The starting design is a nanobody of 125 residues with no settled way of sitting on its target, a fungal AP complex mu/sigma subunit domain-containing protein. The complexes described here are predictions, and every effect on binding is read from their computed interface scores, not from experiment.

Target sequence: MISAFFIFNQKGEVLISRLYRTDLKRSIADVFRIQVISNSDVRSPIITLGSTSFFHVRVNNVYLMAVTKNNANAALVFEFIYKFMNIARSYFGKVDEESVRNNFVLIYELIDGKQPF

Starting nanobody: QVQLQESGGGLVQAGGSLRLSCAASGRTSANIRTGWFRKAPGKEREFVAAINYIIGTIYYADSVKGRFAFSRDNAKNTVYLQMNSLKPEDTAVYYCVALSIRPISGGTFELTDYWGQGTQVTVSS

Folding the sequences together gives this model.
């Protein structure tokens, strides 16, 4: 289960932010900006700091990131990111900053976790 | 556009187990939620269990937590409900439900729910 989901632009600005845990702060997004976007040497799609893992995928000019706690199954986490991407592509064709900004309502509906239905 | 076929219902004694299956066909790639509701005579439809396919969260109604286990096989487009420690109160028609999302013009979307025909579960005392 993911604890948060983010979409960033190339500059590291947050376009989409959804936190699923009350003990997780939005400032966790700064970890990604510093560790991945500002660090050109990053090659791993997963960054682990303590009990927290950051799964990231670059698509065009945006970054998708899922945050997990306690060694979540990496294959399952990437499966969720790619499910999101497949649905998003079917609706607005291309997953990039422009498409994300134009489709906030759809994106927040897709990633809502408050209700089972 | 989406067809759901439940199976695995039947008659079982209290304390017993059953496993329900729901096979999805059609345009299943747009399904964002899949799960189970149940309807007992004289009662309203009741949520049982579901998965959010985007974030991977599995939800249970309080009345079934610890007794029912939701699982999926994405390769078969099938979800399962393992029902253990069954009680007479679990007697109902169980429906598989999928919530599908589709685009409409103007950059907006529609949410549509699809329902199976239901499978009877009867728990004898």
């Amino acid at each position: 289960m993911i604890s948060a989901f983010f979409i960033f632009n190339q500059k590291g600005e947050v376009l989409i932010s959804r936190l699923y845990r009350t003990d997780l702060k939005r400032s966790i997004a700064d970890v990604f900006r510093i560790q991945v976007i500002s660090n050109s040497d990053v090659r791993s799609p997963i960054i682990t700091l303590g009990s927290t893992s950051f799964f990231h995928v670059r698509v065009n000019n945006v970054y998708l990131m899922a945050v997990t706690k306690n060694n979540a199954n990496a294959a399952l986490v990437f499966e969720f990111i790619y499910k999101f991407m497949n649905i998003a592509r079917s609706y607005f064709g291309k997953v990039d900053e422009e498409s994300v900004r134009n489709n906030f309502v759809l994106i927040y509906e897709l990633i809502d976790g408050k209700q089972p239905f | 556009q989406v067809q759901l076929q439940e199976s695995g219902g039947g008659l079982v004694q209290a304390g017993g187990s059953l496993r329900l299956s729901c096979a999805a066909s059609g345009r299943t790639s747009a399904n964002i939620r899949t799960g189970w509701f149940r309807k007992a005579p004289g009662k309203e439809r009741e949520f049982v269990a579901a998965i959010n396919y985007i974030i991977g969260t599995i939800y249970y109604a309080d009345s079934v937590k610890g007794r029912f286990a939701f699982s999926r096989d994405n390769a078969k487009n099938t979800v399962y409900l393992q029902m253990n420690s069954l009680k007479p109160e679990d007697t109902a028609v169980y429906y598989c439900v999928a919530l599908s999302i589709r685009p409409i013009s103007g950059g907006t979307f529609e949410l549509t729910d699809y329902w199976g025909q239901g499978t009877q579960v009867t728990v004898s005392s």

Residues are numbered sequentially along each chain, not by an antibody scheme. Each trial makes replacements in the working design, the best nanobody so far, and is compared with it.

What happens when Thr57 goes to Ile in CDR2 and Gly107 to Thr in CDR3? Predicted affinity increases, and this becomes the working design. A credible pose appears, with Ile57 resting against the target's Met1 and Thr107 just grazing the target's Asn103. Trading a hydroxyl for hydrocarbon plausibly suits a methionine neighbor, though either replacement could be responsible.

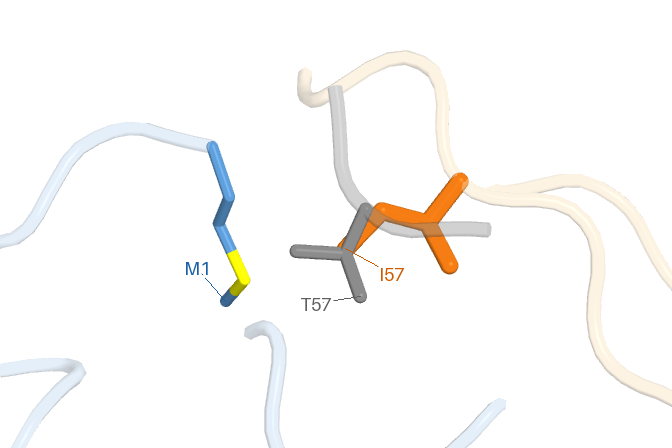
Thr57 to Ile beside the target's Met1, with the old side chain gray, the new one orange and target residues blue. Each close-up shows one of several predicted models, with close polar atoms joined by dashes; the text counts only contacts that most of the models share.

How does the nanobody fare with Ile54 to Ala in CDR2 and Phe109 to Trp in CDR3? It is far inferior by the score. Ile54 lies against the target's Phe80, Ile87 and Leu110, and Phe109 against the target's Tyr91, but the variant has no reliable pose. Alanine may leave a hydrophobic patch uncovered, or tryptophan may be too bulky for its place.

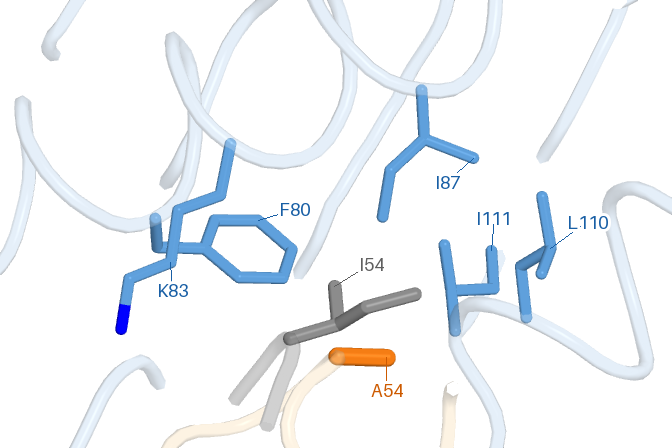
Ile54 to Ala, laid onto the earlier pose, with the target's Phe80, Lys83, Ile87, Leu110 and Ile111.

What about Tyr53 to Asn in CDR2 with Ile101 to Trp in CDR3? The pair is expected to hurt binding, and the pose becomes uncertain. In the working design, the backbone of Tyr53 hydrogen-bonds to the target's Lys83, while Ile101 touches the target's Tyr91 and Leu110. Asparagine could offer the same backbone bond, so crowding by tryptophan is the likelier, though unproven, cause.

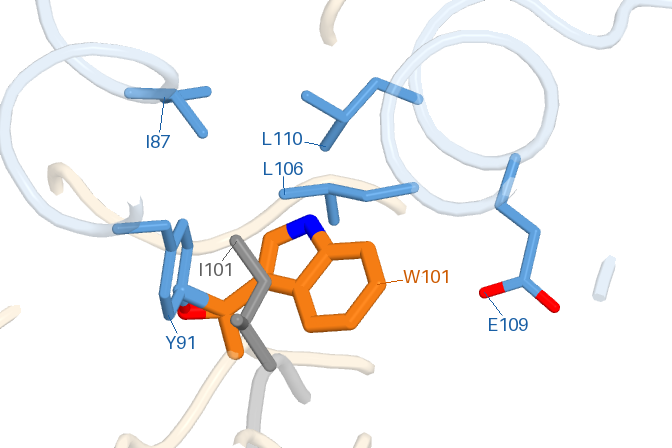
Ile101 to Trp with the target's Ile87, Tyr91, Leu106, Glu109 and Leu110.

What comes of Ile32 to Leu in CDR1 and Leu99 to Ile in CDR3? Predicted affinity decreases. Ile32 leans on the target's Leu110 and Leu99 on the target's Phe117, yet after the swap the nanobody cannot be placed with confidence. Size and hydrophobicity are unchanged, which suggests that branching matters at one position or both.

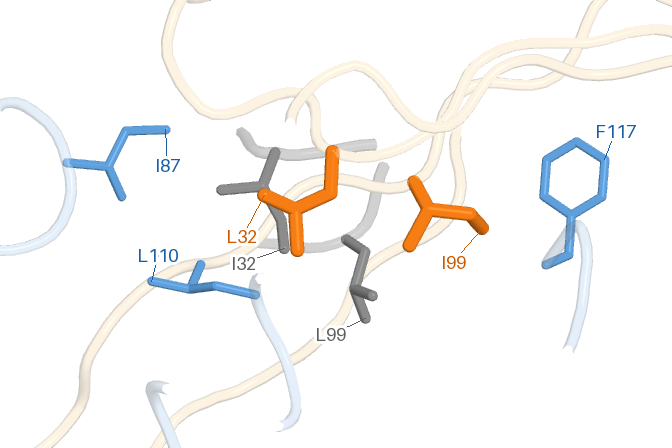
Ile32 to Leu and Leu99 to Ile with the target's Ile87, Leu110 and Phe117.

How does Asn52 to Leu, alone in CDR2, turn out? The variant is inferior by the score and has no dependable pose. Asn52 hydrogen-bonds to the backbone of the target's Asp112. Leucine is similar in size but its side chain cannot make that bond, so this position probably needs a polar group.

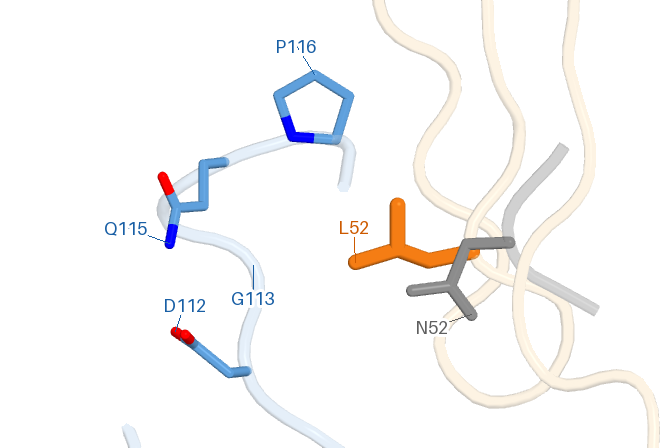
Asn52 to Leu with the target's Asp112, Gly113, Gln115 and Pro116.

What if Ala50 goes to Met in CDR2 and Ile101 to Leu in CDR3? Predicted affinity decreases sharply, and the pose dissolves. Ala50 already reaches the target's Phe117 with only a methyl group, so methionine may have no room. Leucine might also fit less well than Ile101 against the target's Tyr91 and Leu110.

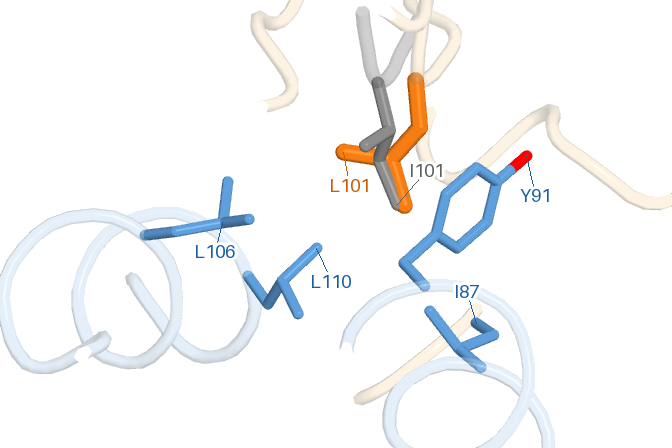
Ile101 to Leu with the target's Ile87, Tyr91, Leu106 and Leu110.

Where do Tyr59 to Arg in CDR2 and Leu99 to Phe in CDR3 lead? They are expected to hurt binding badly, with no convincing pose left. Tyr59 hydrogen-bonds to the backbone of the target's Gly113 and lies along its Gln115 and Pro116, a double role that flexible arginine may not reproduce. A rigid ring replacing Leu99 could also be awkward beside the target's Phe117.

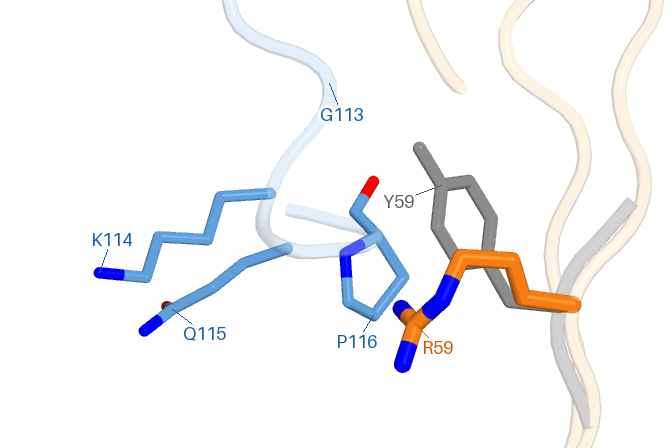
Tyr59 to Arg, laid onto the earlier pose, with the target's Gly113, Lys114, Gln115 and Pro116.

What is the effect of Tyr53 to Phe in CDR2? Predicted affinity is about the same, so the working design stays. The backbone hydrogen bond to the target's Lys83 gives way to a faint contact. Apparently neither that bond nor the tyrosine hydroxyl contributes much.

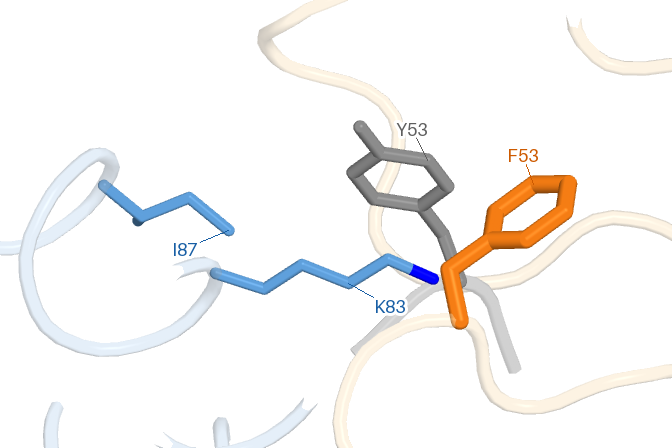
Tyr53 to Phe with the target's Lys83 and Ile87.

How do Thr34 to Ser in CDR1 and Pro103 to Phe in CDR3 fare? The result is superior by the score, and both carry forward. Position 34 only brushes the target's Phe117 either way, but Phe103 meets the target's Tyr91, where proline had no lasting contact. That aromatic pairing is a plausible source of the gain, although the wider interface shifts too.

The nanobody's Ile54 trades the target's Ile87 for Lys83 and Phe84, its Ile57 reaches the target's Tyr20, and its Ile55 leaves the target's Phe80. Its Arg72 also no longer sits near the like charge of the target's Lys83.

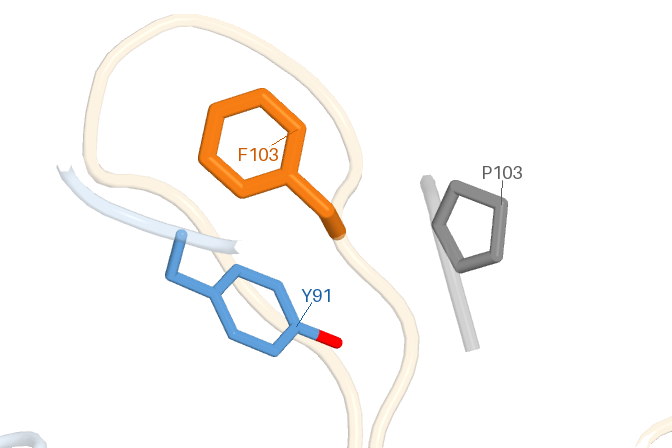
Pro103 to Phe beside the target's Tyr91, with the old binder laid onto the new pose.

And Leu99 to Arg in CDR3? This replacement is expected to help, and it joins the working design. Arginine keeps leucine's contact with the target's Phe117, and the nanobody's Arg33 gains a hydrogen bond to the backbone of the target's Pro116. A long, flexible cation can lie against an aromatic ring in ways that isoleucine and phenylalanine cannot, which may explain the benefit.

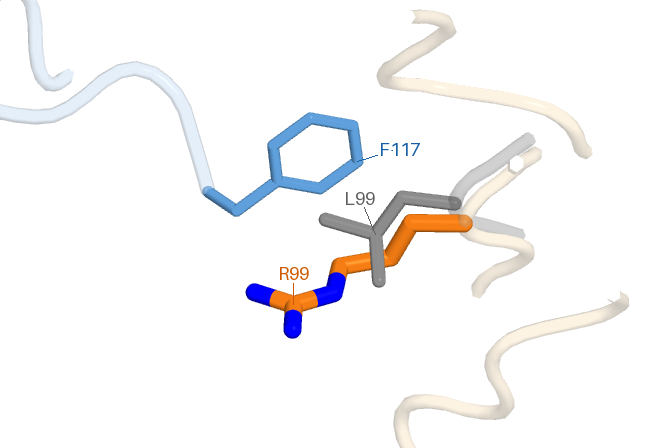
Leu99 to Arg beside the target's Phe117.

What follows from Ser29 to Arg in CDR1 with Phe103 to Trp in CDR3? Predicted affinity decreases. Position 29 keeps its backbone hydrogen bond to the target's Lys83, but now brings a positive charge near that lysine. Phe103 touches the target's Tyr91 and Leu106, whereas tryptophan holds only Tyr91. Either change might outweigh two gains, a bond from the nanobody's Arg33 to the target's Asp112 backbone and contact between its Ile101 and the target's Tyr91.

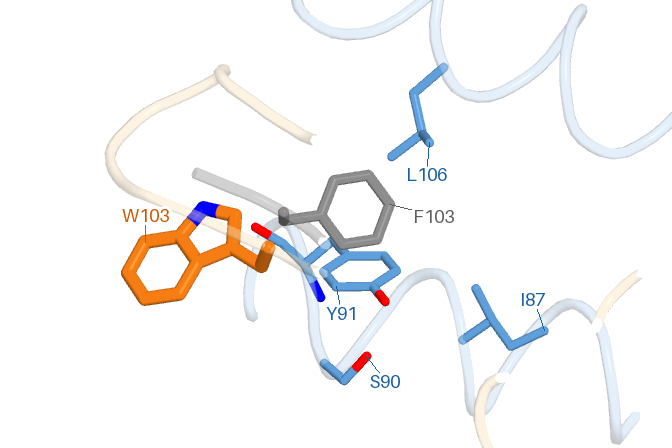
Phe103 to Trp with the target's Ile87, Ser90, Tyr91 and Leu106.

Suppose Ser29 to Arg comes with Gly35 to Glu, both in CDR1: what then? The variant is far inferior by the score, and no trustworthy pose remains. Besides possible repulsion between Arg29 and the target's Lys83, glutamate puts bulk and charge where glycine lightly touches the target's Phe117. Their separate effects are unknown.

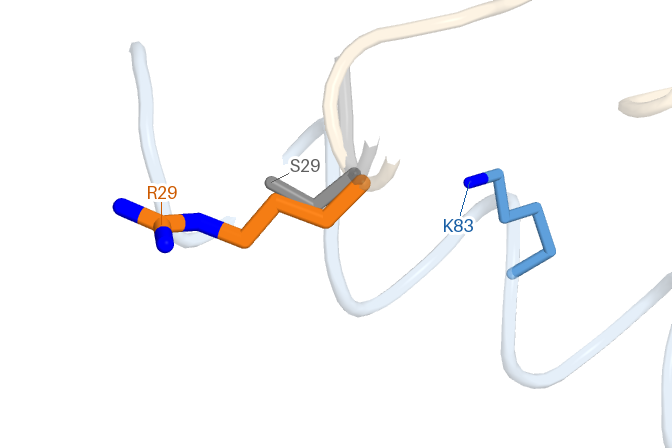
Ser29 to Arg, laid onto the earlier pose, with the target's Lys83.

What do Ser29 to Asp in CDR1 and Thr107 to Arg in CDR3 bring? Predicted affinity increases, and both are kept. Asp29 preserves the backbone bond to the target's Lys83, and its negative charge may suit that neighbor, though no salt bridge appears. Arg107 settles against the target's Asn102, whereas threonine merely skimmed Asn103. The nanobody's Ile101 also gains contact with the target's Tyr91, and its Arg102 forms a backbone hydrogen bond to that tyrosine, so the credit cannot be assigned.

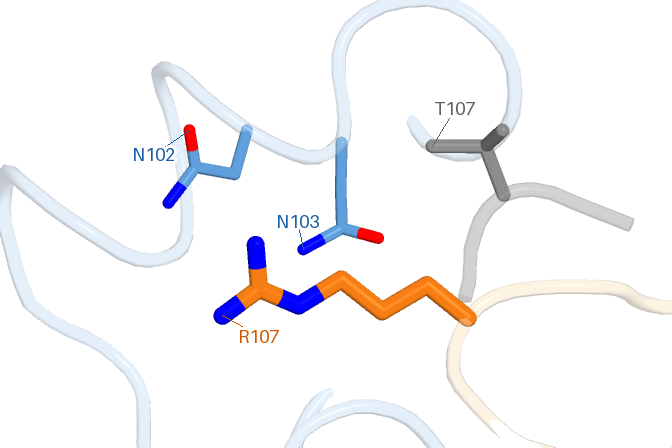
Thr107 to Arg with the target's Asn102 and Asn103.

How does Tyr53 to Asp in CDR2 compare? It is superior by the score and enters the working design. Both side chains make only glancing contact with the target's Phe80 and Lys83, so direct contacts do not explain the gain. Aspartate may complement the lysine's charge at a distance, as the neutral residues tried here cannot. Elsewhere, the nanobody's Arg33 adds a bond to the target's Leu110 backbone, and its Arg72 comes to rest on the target's Phe80.

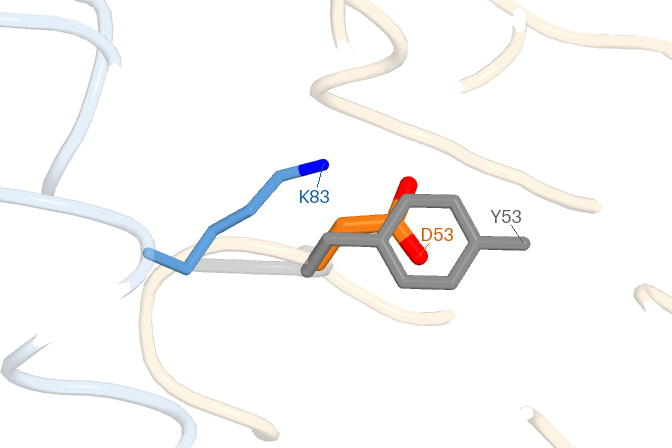
Tyr53 to Asp beside the target's Lys83.

What happens with Arg33 to Gly and Ser34 to Asp in CDR1? They are expected to hurt binding greatly and are not kept. Arg33 hydrogen-bonds to the backbone of the target's Glu109, Leu110 and Pro116 and lies against its Phe117, while glycine only grazes Pro116 and Phe117. Position 34 stays marginal, so losing arginine is probably the main cause, though aspartate may contribute.

The nanobody's Ile32 and Asn52 also lose their hold on the target's Leu110, and its Phe47 slips from the target's Pro116 to Gln115. New contacts from Ala50 and Tyr59 to the target's Pro116 and Lys114, respectively, do not compensate.

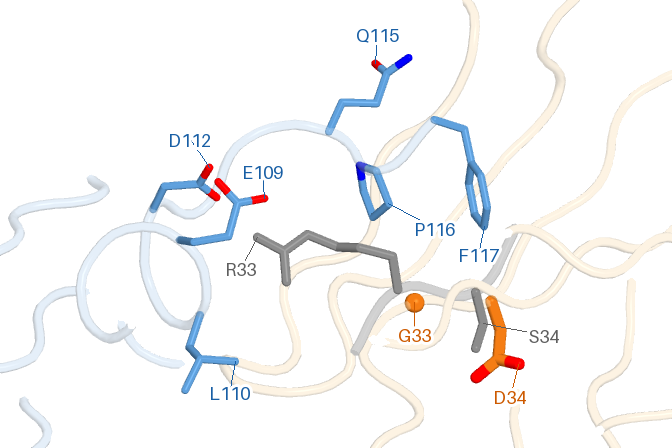
Arg33 to Gly and Ser34 to Asp with the target's Glu109, Leu110, Asp112, Gln115, Pro116 and Phe117.

The best design overall is the one completed by Tyr53 to Asp, which also carries Asp29, Ser34, Ile57, Arg99, Phe103 and Arg107. It is far superior to the start by the score, and its interface is predicted with confidence.

Final nanobody: QVQLQESGGGLVQAGGSLRLSCAASGRTDANIRSGWFRKAPGKEREFVAAINDIIGIIYYADSVKGRFAFSRDNAKNTVYLQMNSLKPEDTAVYYCVARSIRFISGRTFELTDYWGQGTQVTVSS

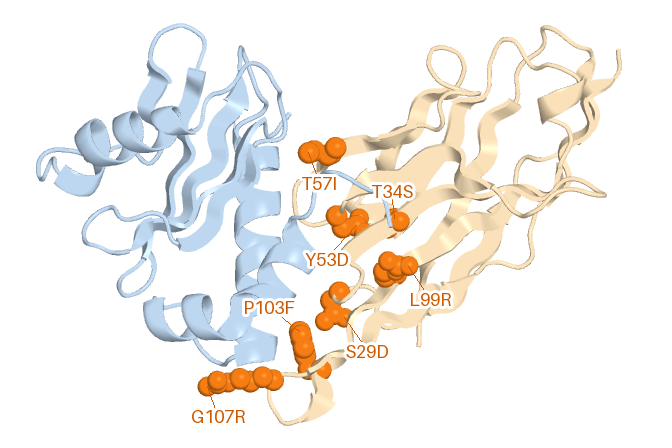
The whole final complex, with the target pale blue, the binder pale orange and side chains that differ from the start as orange spheres.

For this target, the predictions favor a binder that surrounds its terminal Phe117, here with Arg33, Phe37, Ala50, Val97 and Arg99, and hydrogen-bonds to the backbone just before it, through Arg33, Asn52 and Tyr59. They favor aliphatic side chains at binder positions 32, 54, 55 and 57, covering the target's Leu110, Phe84, Ile111 and Tyr20, and phenylalanines at 103 and 109 against the target's Tyr91. Near the target's Lys83 they favor aspartate, most clearly at binder position 53, and Arg107 gives reach to the target's Asn102.

The predictions disfavor leucine in place of the binder's polar Asn52. With less certainty, since these replacements came in pairs, they also argue against removing Arg33 or Tyr59, shrinking Ile54, reshaping Ile32 or Ile101, enlarging Gly35 or Ala50, putting a positive charge at 29, or using tryptophan at 103 or 109.